# Fitting a minibinder to a RadC-like JAB domain

The surface covered by this binder lies on a RadC-like JAB domain-containing protein from Bacteroidota. It consists of a largely hydrophobic helical face, bordered by charged side chains, loops and a short stretch of strand.

Target sequence: MTASQTASQFKVTEVELVYRNKVHPSERVRINKSEIAYQVLKSTWNENRIGLVEEFKILLLDLRNNCLGISEIASGGMTMVSVDPALIYATALKAKANKIILAHNHPTAHLDPSEADIDLTNKLAQGGEILGLKVVEHIILSSHGYYSMADHGWIP

Starting minibinder, 66 residues: MKKKNEAVYLEDGRIVMQSDENGVSTFTKEEVDILFRAQAALSPKPLTKEDFVERLLRILRQKLEQ

Predicted complex (target, then binder):
């Protein structure tokens, strides 16, 4: 590769990190309750995979809690220790998000958060402060329901 | 005909990503630096910027392959 390529060969894209909600901004879902977060996550989660593999996703929110998009962070039998904060923060930066909701599924439908879930949530909230990014929620979901870490007092 | 997906760290501190479907995206030096500071705050061991950038490039390249 040569360094002499012109600027016209480089185009800006945000799509590879974030699935953007394509509705008009005035019609974006406002996610200000755990039940709404769950409905958005459930409706966009692959129903063929939610009972089979662990996936970790984030919802990207503006200051008014409007959903800017959803991003898949990790998939395929990954543990919480495999979730890399660098990808989450880079994604949030490119989406211009002010807040994020963390989400992952438990294929077995045991919804209580593990120690690893709690630790990751705390770490992401801590690092997010440097970026002006607030972790407001962590939803654990299955085919049949969800657990809100915010509603149970786990969000620092 | 298949374009290469790539992410490159430049000497001026930027990261440039390219994909065959969506063109180019850039993290500015300031964005790379603040991402590094956030990650370093989380690291129990000293984290060098070189190690962080290498890890970030690996993660971005994996994302581009999806």
């Amino acid at each position: 590769m040569t360094a002499s390529q012109t600027a016209s060969q480089f185009k800006v894209t945000e799509v590879e990190l974030v699935y953007r909600n394509k509705v008009h901004p005035s019609e974006r879902v406002r996610i200000n309750k755990s039940e709404i977060a769950y409905q958005v996550l459930k409706s966009t989660w692959n129903e063929n995979r939610i009972g089979l593999v662990e996936e970790f996703k984030i919802l990207l929110l503006d200051l008014r809690n409007n959903c800017l998009g959803i991003s898949e962070i990790a998939s395929g039998g990954m543990t919480m220790v495999s979730v890399d904060p660098a990808l989450i923060y880079a994604t949030a930066l490119k989406a211009k998000a002010n807040k994020i909701i963390l989400a992952h599924n438990h294929p077995t439908a045991h919804l209580d958060p593990s120690e690893a879930d709690i630790d990751l949530t705390n770490k992401l909230a801590q690092g997010g402060e440097i970026l002006g990014l607030k972790v407001v929620e962590h939803i654990i979901l299955s085919s049949h329901g969800y657990y809100s870490m915010a509603d149970h007092g786990w969000i620092p | 005909m298949k374009k290469k997906n790539e992410a490159v760290y430049l000497e001026d501190g930027r990261i440039v990503m390219q994909s065959d479907e969506n063109g180019v995206s850039t993290f500015t030096k300031e964005e790379v630096d603040i991402l590094f500071r956030a990650q370093a705050a989380l690291s129990p061991k000293p984290l060098t910027k070189e190690d962080f950038v290498e890890r970030l490039l690996r993660i971005l390249r994996q994302k581009l392959e999806q």

At the start, the binder's first helix lay across target Tyr89, Ala90, Leu93, Ile130 and Leu131. Its third strand met target Lys94, and its second helix reached target Asp84, Leu87 and Glu72. All structures and binding outcomes here were computational estimates, and none was measured. Each design was made from the baseline, the best design up to that point, and compared with it.

## The third strand and the first helix

The first change, F27L, replaced a binder phenylalanine that rested against target Ala90 and Lys94. Predicted affinity was far lower, and the starting design remained the baseline. The variant could not be placed reliably on the target, so its contacts offered no explanation.

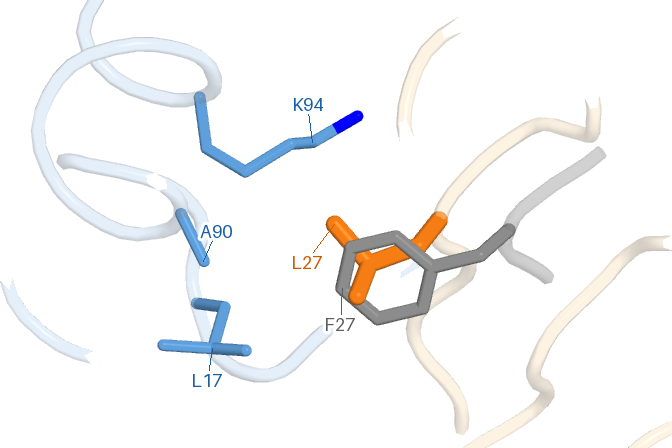
F27L beside target Leu17, Ala90 and Lys94, with the old side chain gray, the new one orange and target residues blue. Dashes in these pictures mark polar contacts in a single prediction; the text goes by what most predictions agree on, which may be fewer bonds.

L42I altered a first-helix leucine that touched target Tyr89, Lys123, Gln126 and Gly127. This design came out far ahead in the prediction and became the baseline. Binder Ile42 exchanged the Gly127 contact for one with target Pro85, and binder Ala41 gained a backbone hydrogen bond to target Gln126. Isoleucine is the same size as leucine but branches nearer the backbone, so shape probably made the difference.

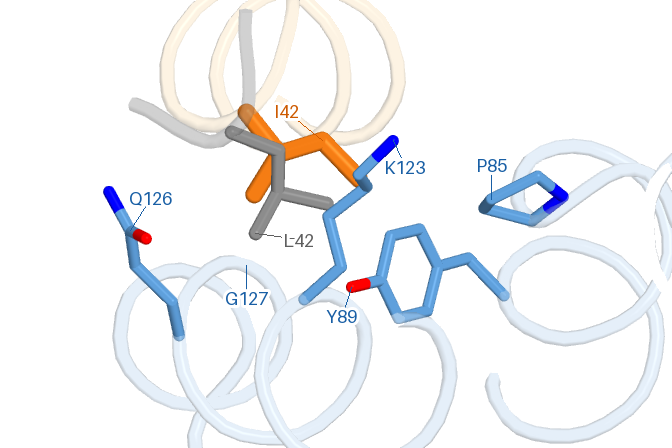
L42I among target Pro85, Tyr89, Lys123, Gln126 and Gly127.

## The margins of the interface

E11P/Q62R changed a loop glutamate and a second-helix glutamine, neither in consistent contact with the target. Predicted affinity was higher, and both changes were carried forward. The new residues made no lasting contact either, although binder Leu35 now reached target Leu131. Proline may have stiffened the loop, but the contacts did not reveal which change helped.

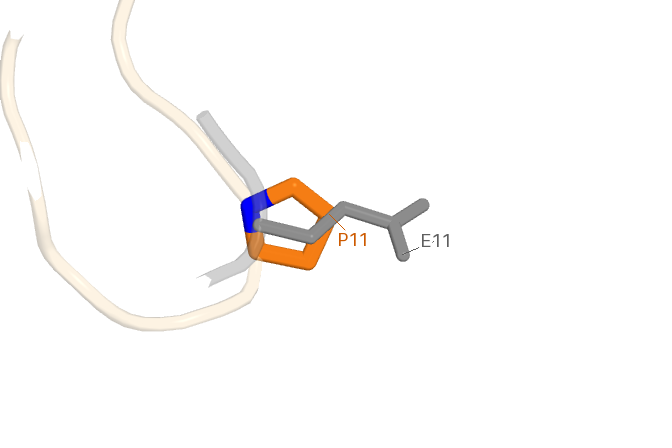
E11P, with no target residue near enough to be drawn.

In S25D/I59V, the binder's old serine had only grazed target Val15 and Lys94, while its isoleucine lay against target Asp84 and Leu87. The pair was predicted to stabilize the complex and joined the baseline. Binder Asp25 formed a salt bridge with target Lys94 and touched target Val18, and Val59 kept the isoleucine's partners. Binder Asn22 and Leu60 gained contacts with target Val18 and Leu17, respectively, while binder Glu31 lost its bridge to Lys94. Aspartate may have been the better-placed partner for that lysine, though neither change was tested alone.

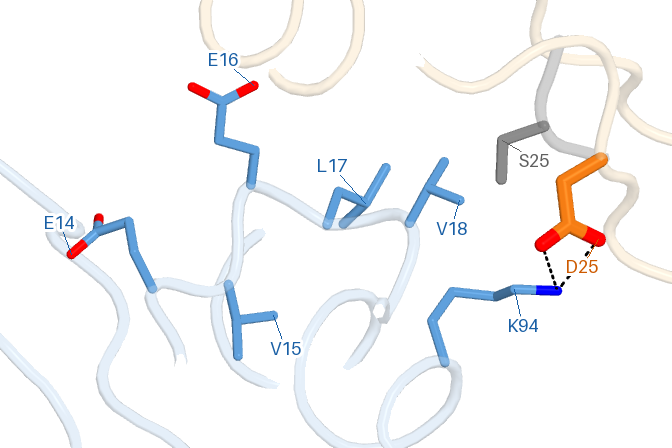
S25D near target Glu14, Val15, Glu16, Leu17, Val18 and Lys94.

## Across the helical face

F27W/R37E replaced binder Phe27, by now surrounded by target Leu17, Ala90, Leu93 and Lys94, and binder Arg37, which leaned on target Ile130. The design fell far behind in the prediction and was dropped. Tryptophan hydrogen-bonded to the Ala90 backbone but lost both leucines, and glutamate hardly reached Ile130. Lost hydrophobic packing at either site could have outweighed the new bond.

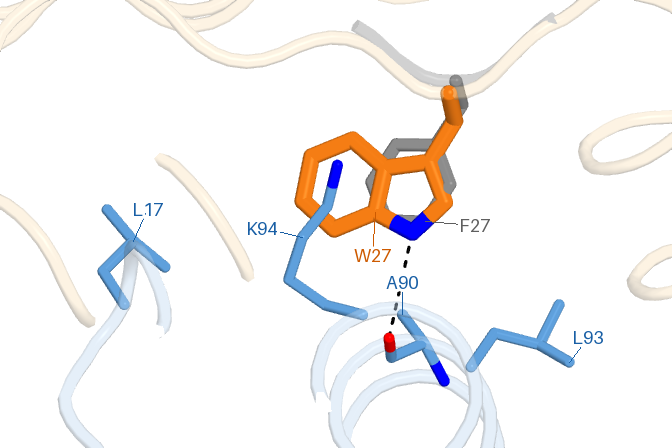
F27W among target Leu17, Ala90, Leu93 and Lys94.

F27L/L35Y changed the same phenylalanine along with binder Leu35, which sat among target Tyr89, Ala90, Leu93 and Leu131. Predicted affinity was far below the baseline's. No dependable binding arrangement emerged, and since F27L had already fared badly alone, this said little about the tyrosine.

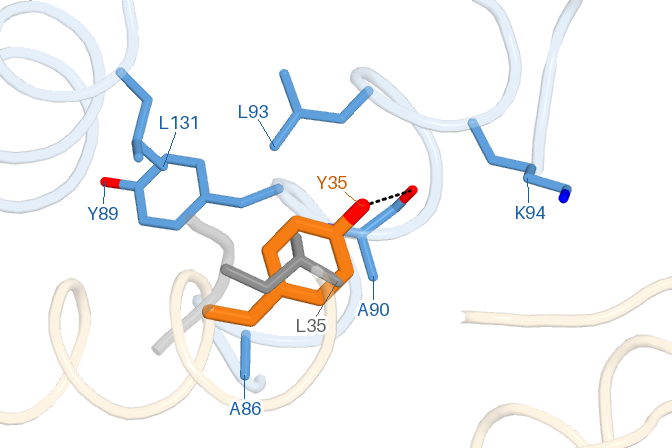
L35Y with target Ala86, Tyr89, Ala90, Leu93, Lys94 and Leu131.

T26W/R37Y put aromatic rings at binder Thr26, whose backbone hydrogen-bonded to target Lys94, and at Arg37, the binder residue against target Ile130. Together they were predicted to destabilize the complex greatly. Tryptophan kept the backbone bond and reached target Leu17, but binder Met17 lost that leucine, and binder Asn22 and Asp25 lost their packing against target Val18. Tyrosine only brushed Ile130. The bulky tryptophan may have won its contact by displacing its neighbors.

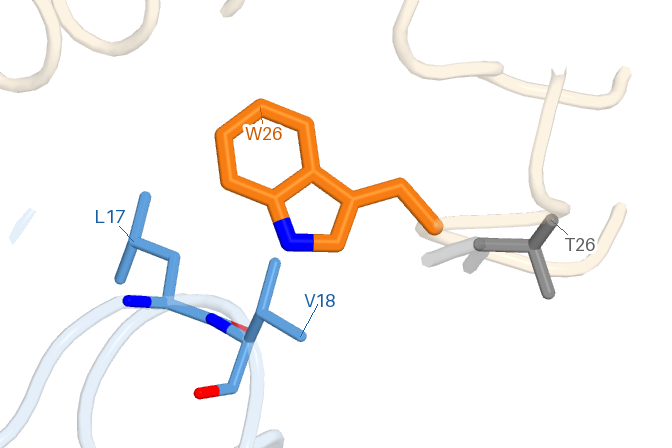
T26W beside target Leu17 and Val18.

I34A/R55E shortened binder Ile34, which contacted target Ile130 and Leu131, and reversed the charge of binder Arg55, the salt-bridge partner of target Asp84. Predicted affinity was much lower. Alanine scarcely reached the hydrophobic pair, and glutamate put a negative charge beside Asp84. Other contacts also disappeared, including that of binder Phe27 with target Leu93. Poorer packing and charge repulsion were both plausible causes.

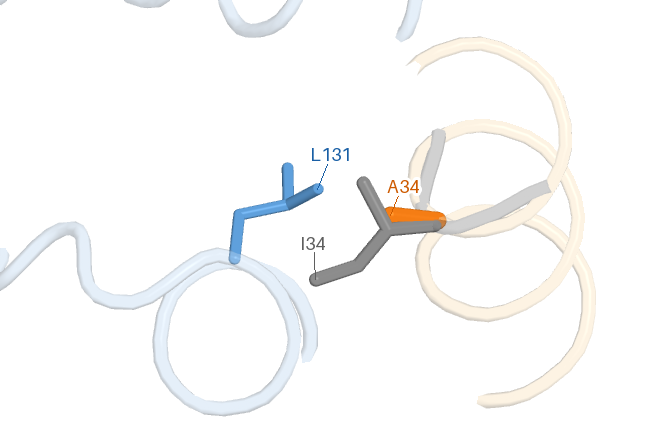
I34A near target Leu131, with the old binder laid onto the new pose.

L35Y/Q66Y placed tyrosines at binder Leu35, in the middle of the hydrophobic face, and at the binder's terminal Gln66, which skimmed target Glu16. The prediction put this design far behind. It yielded no trustworthy pose, perhaps because tyrosine was too large for the space that leucine had filled.

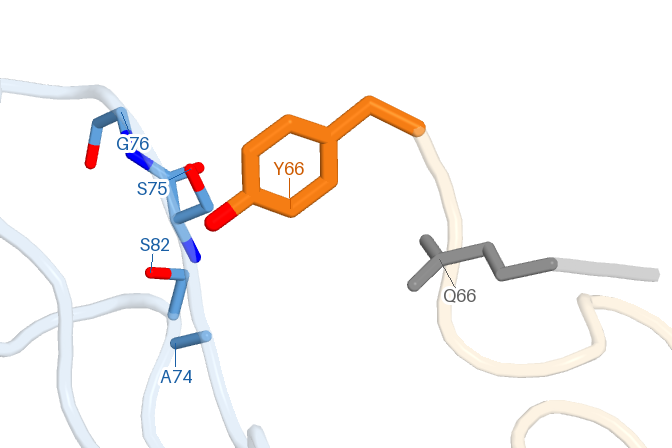
Q66Y near target Ala74, Ser75, Gly76 and Ser82, with the variant laid onto the earlier design's pose.

I34V removed a single carbon from the binder side chain touching target Ile130 and Leu131. Predicted affinity was lower, so isoleucine stayed. Valine held only Leu131, and the binder shifted, with its Lys63 gaining a hydrogen bond to target Ser71. As with alanine, a shorter side chain seemed unable to span both hydrophobic partners.

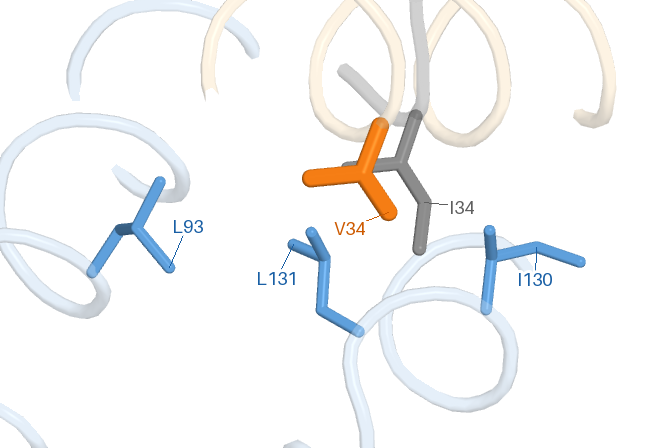
I34V beside target Leu93, Ile130 and Leu131.

F27L was then tried alone on the current baseline, where the ring touched target Leu17, Ala90, Leu93 and Lys94. The change was predicted to destabilize the complex severely. Leucine retained only Lys94, and binder Ile42 lost target Tyr89. With tryptophan also losing contacts here, the site appeared to suit phenylalanine's particular size and flat shape.

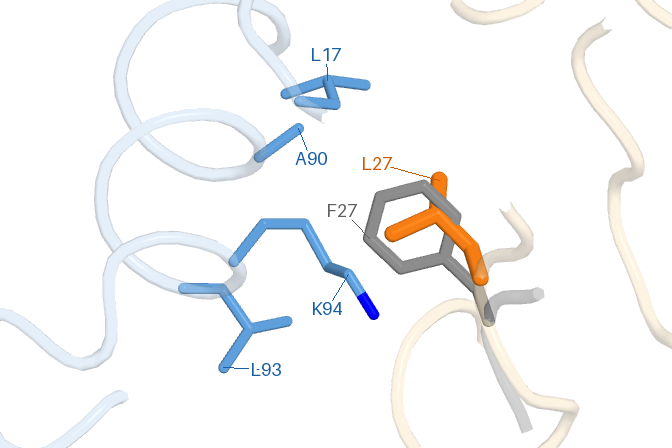
F27L among target Leu17, Ala90, Leu93 and Lys94.

L35Y/Q66A again replaced binder Leu35 on the hydrophobic face, this time with alanine at the terminal position near target Glu16. Predicted affinity was far lower, and the binder had no reliable placement. Every design containing Tyr35 had ended this way, which cast suspicion on the tyrosine without isolating it.

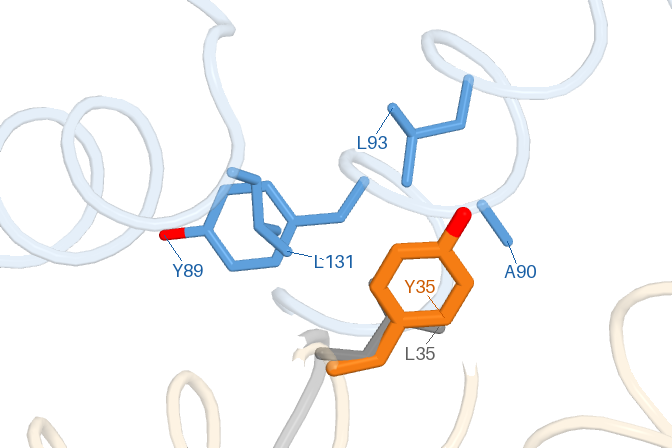
L35Y among target Tyr89, Ala90, Leu93 and Leu131.

## The target's loops and neighboring contacts

M17Y/Q39V changed binder Met17, which lay against target Leu17, and binder Gln39, which hydrogen-bonded to the backbone of target Ala86. The design came out far behind in the prediction, with no convincing pose. Valine's side chain cannot form that bond, but the effects of the two changes could not be separated.

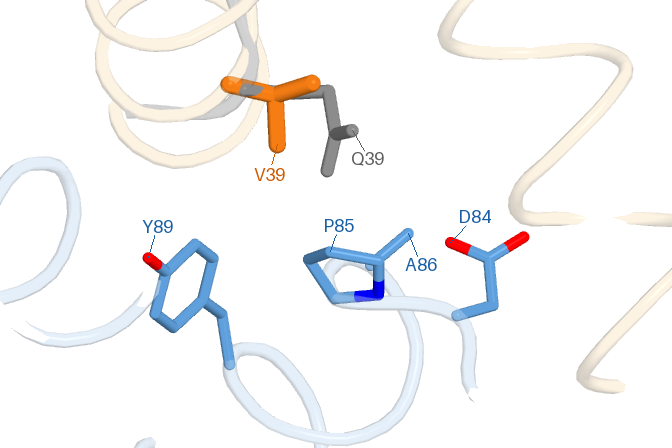
Q39V near target Asp84, Pro85, Ala86 and Tyr89, with the variant laid onto the earlier design's pose.

L64A trimmed a leucine in the binder's second helix that had no persistent target contact. Predicted affinity was lower. Alanine made no such contact either, yet binder Asn22 and Asp25 lost target Val18, and the salt bridge with target Lys94 passed from Asp25 back to binder Glu31. The leucine may have supported the interface indirectly through the binder's own fold.

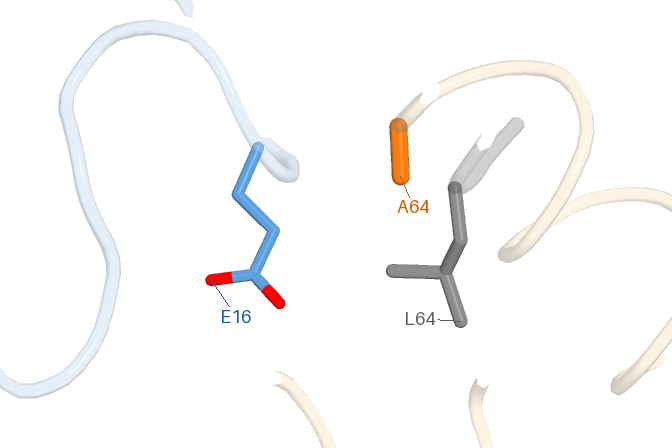
L64A with target Glu16.

N22Y/Q39M replaced binder Asn22, which touched target Val18 and hydrogen-bonded to target Arg20, and binder Gln39, the partner of target Ala86. Predicted affinity was about unchanged, and the baseline was kept. Binder Tyr22 lay against target Thr13, Glu14 and Glu16, with backbone hydrogen bonds to target Glu14 and Val15 and another bond to Glu16. Binder Met39 nestled against target Pro85, Ala86 and Tyr89. The new interactions apparently did no more than replace the old ones.

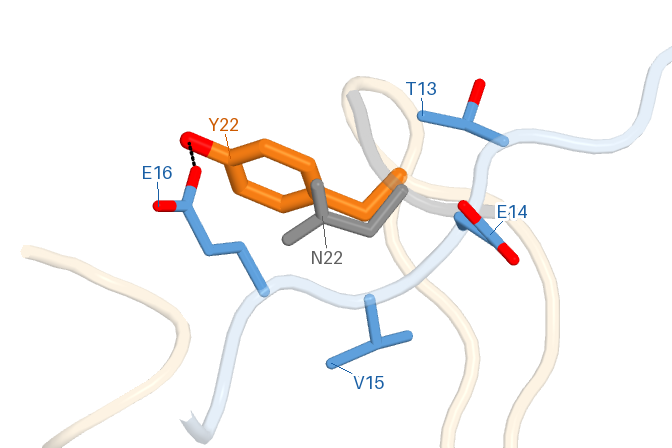
N22Y beside target Thr13, Glu14, Val15 and Glu16, with the old binder laid onto the new pose.

## The second helix and the charged rim

K63Q neutralized a binder lysine that hydrogen-bonded to the backbone of target Glu72 and touched target Leu87. The design came out behind in the prediction. Glutamine preserved both interactions, although binder Asp25 lost target Val18. The local contacts did not explain the result, but a positive charge may have been useful near the target's glutamates.

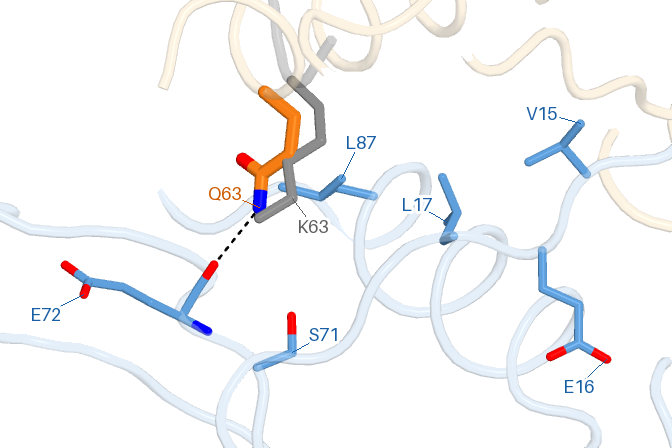
K63Q near target Val15, Glu16, Leu17, Ser71, Glu72 and Leu87.

N22R/R55Q exchanged binder Asn22, beside target Val18 and Arg20, and binder Arg55, paired with target Asp84. The changes were predicted to destabilize the complex. The binder moved, leaving its Arg22 in only faint contact with target Thr13, Glu14 and Glu16, and its Gln55 just brushing target Ala86. Losing the salt bridge may have mattered, as with R55E, though both designs carried a second change.

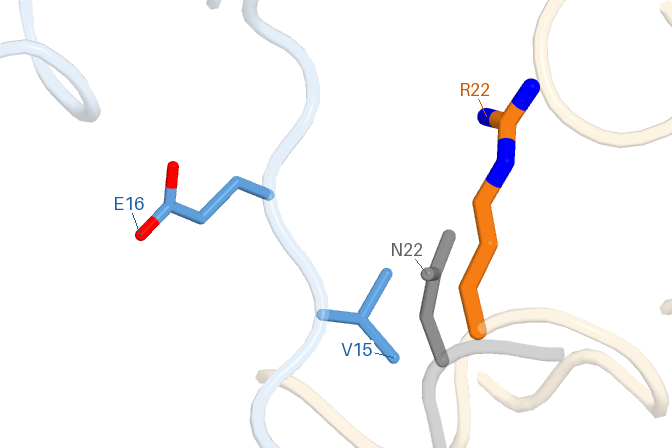
N22R near target Val15 and Glu16, with the old binder laid onto the new pose.

E31W/F52V altered binder Glu31, which rested on target Leu93, and binder Phe52, which had slight contact with target Ala86. Predicted affinity was far lower, and no reliable complex was modelled. Crowding by tryptophan or looser packing within the binder was possible, but neither could be confirmed.

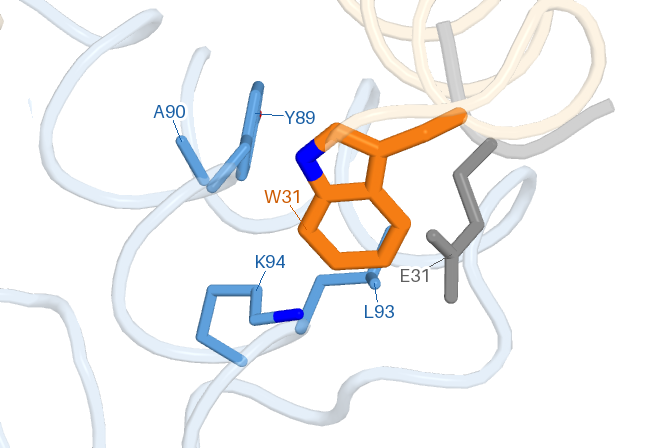
E31W near target Tyr89, Ala90, Leu93 and Lys94, with the variant laid onto the earlier design's pose.

## The interface as a whole

The best design carried E11P/S25D/L42I/I59V/Q62R. Its predicted affinity was far higher than that of the starting design, and its interface was modelled with confidence.

Final sequence: MKKKNEAVYLPDGRIVMQSDENGVDTFTKEEVDILFRAQAAISPKPLTKEDFVERLLRVLRRKLEQ

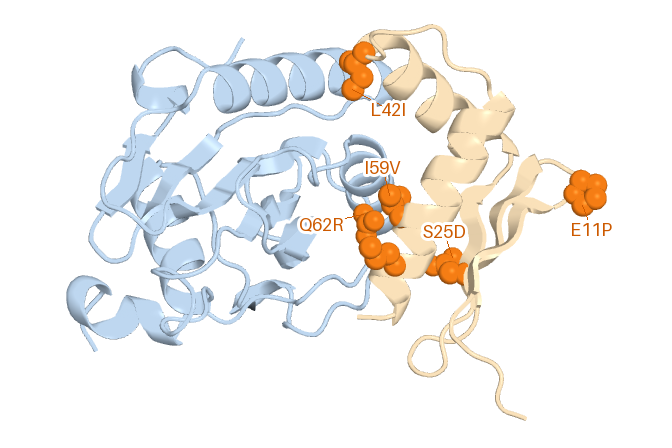
The final complex, with the target pale blue, the binder pale orange and side chains that differ from the start as orange spheres.

The predictions favored closely fitted hydrophobic side chains on the target's helical face. These were binder Phe27 against target Leu17, Ala90 and Leu93, binder Ile34 across target Ile130 and Leu131, and binder Leu35 beside target Tyr89 and Leu93. Binder Ile42, against target Pro85 and Tyr89, gave the only gain traceable to a single change.

Around this center, the favored design paired opposite charges, binder Asp25 with target Lys94 and binder Arg55 with target Asp84, although the evidence for both came from combined changes. Lysine was preferred to glutamine at binder position 63, and leucine to alanine at 64, while positions 22 and 39 tolerated tyrosine and methionine together.

The predictions argued against leucine at binder position 27 and a shorter side chain at 34. Less directly, they also disfavored tryptophan at 26 or 27, tyrosine at 35, and a negative charge facing target Asp84.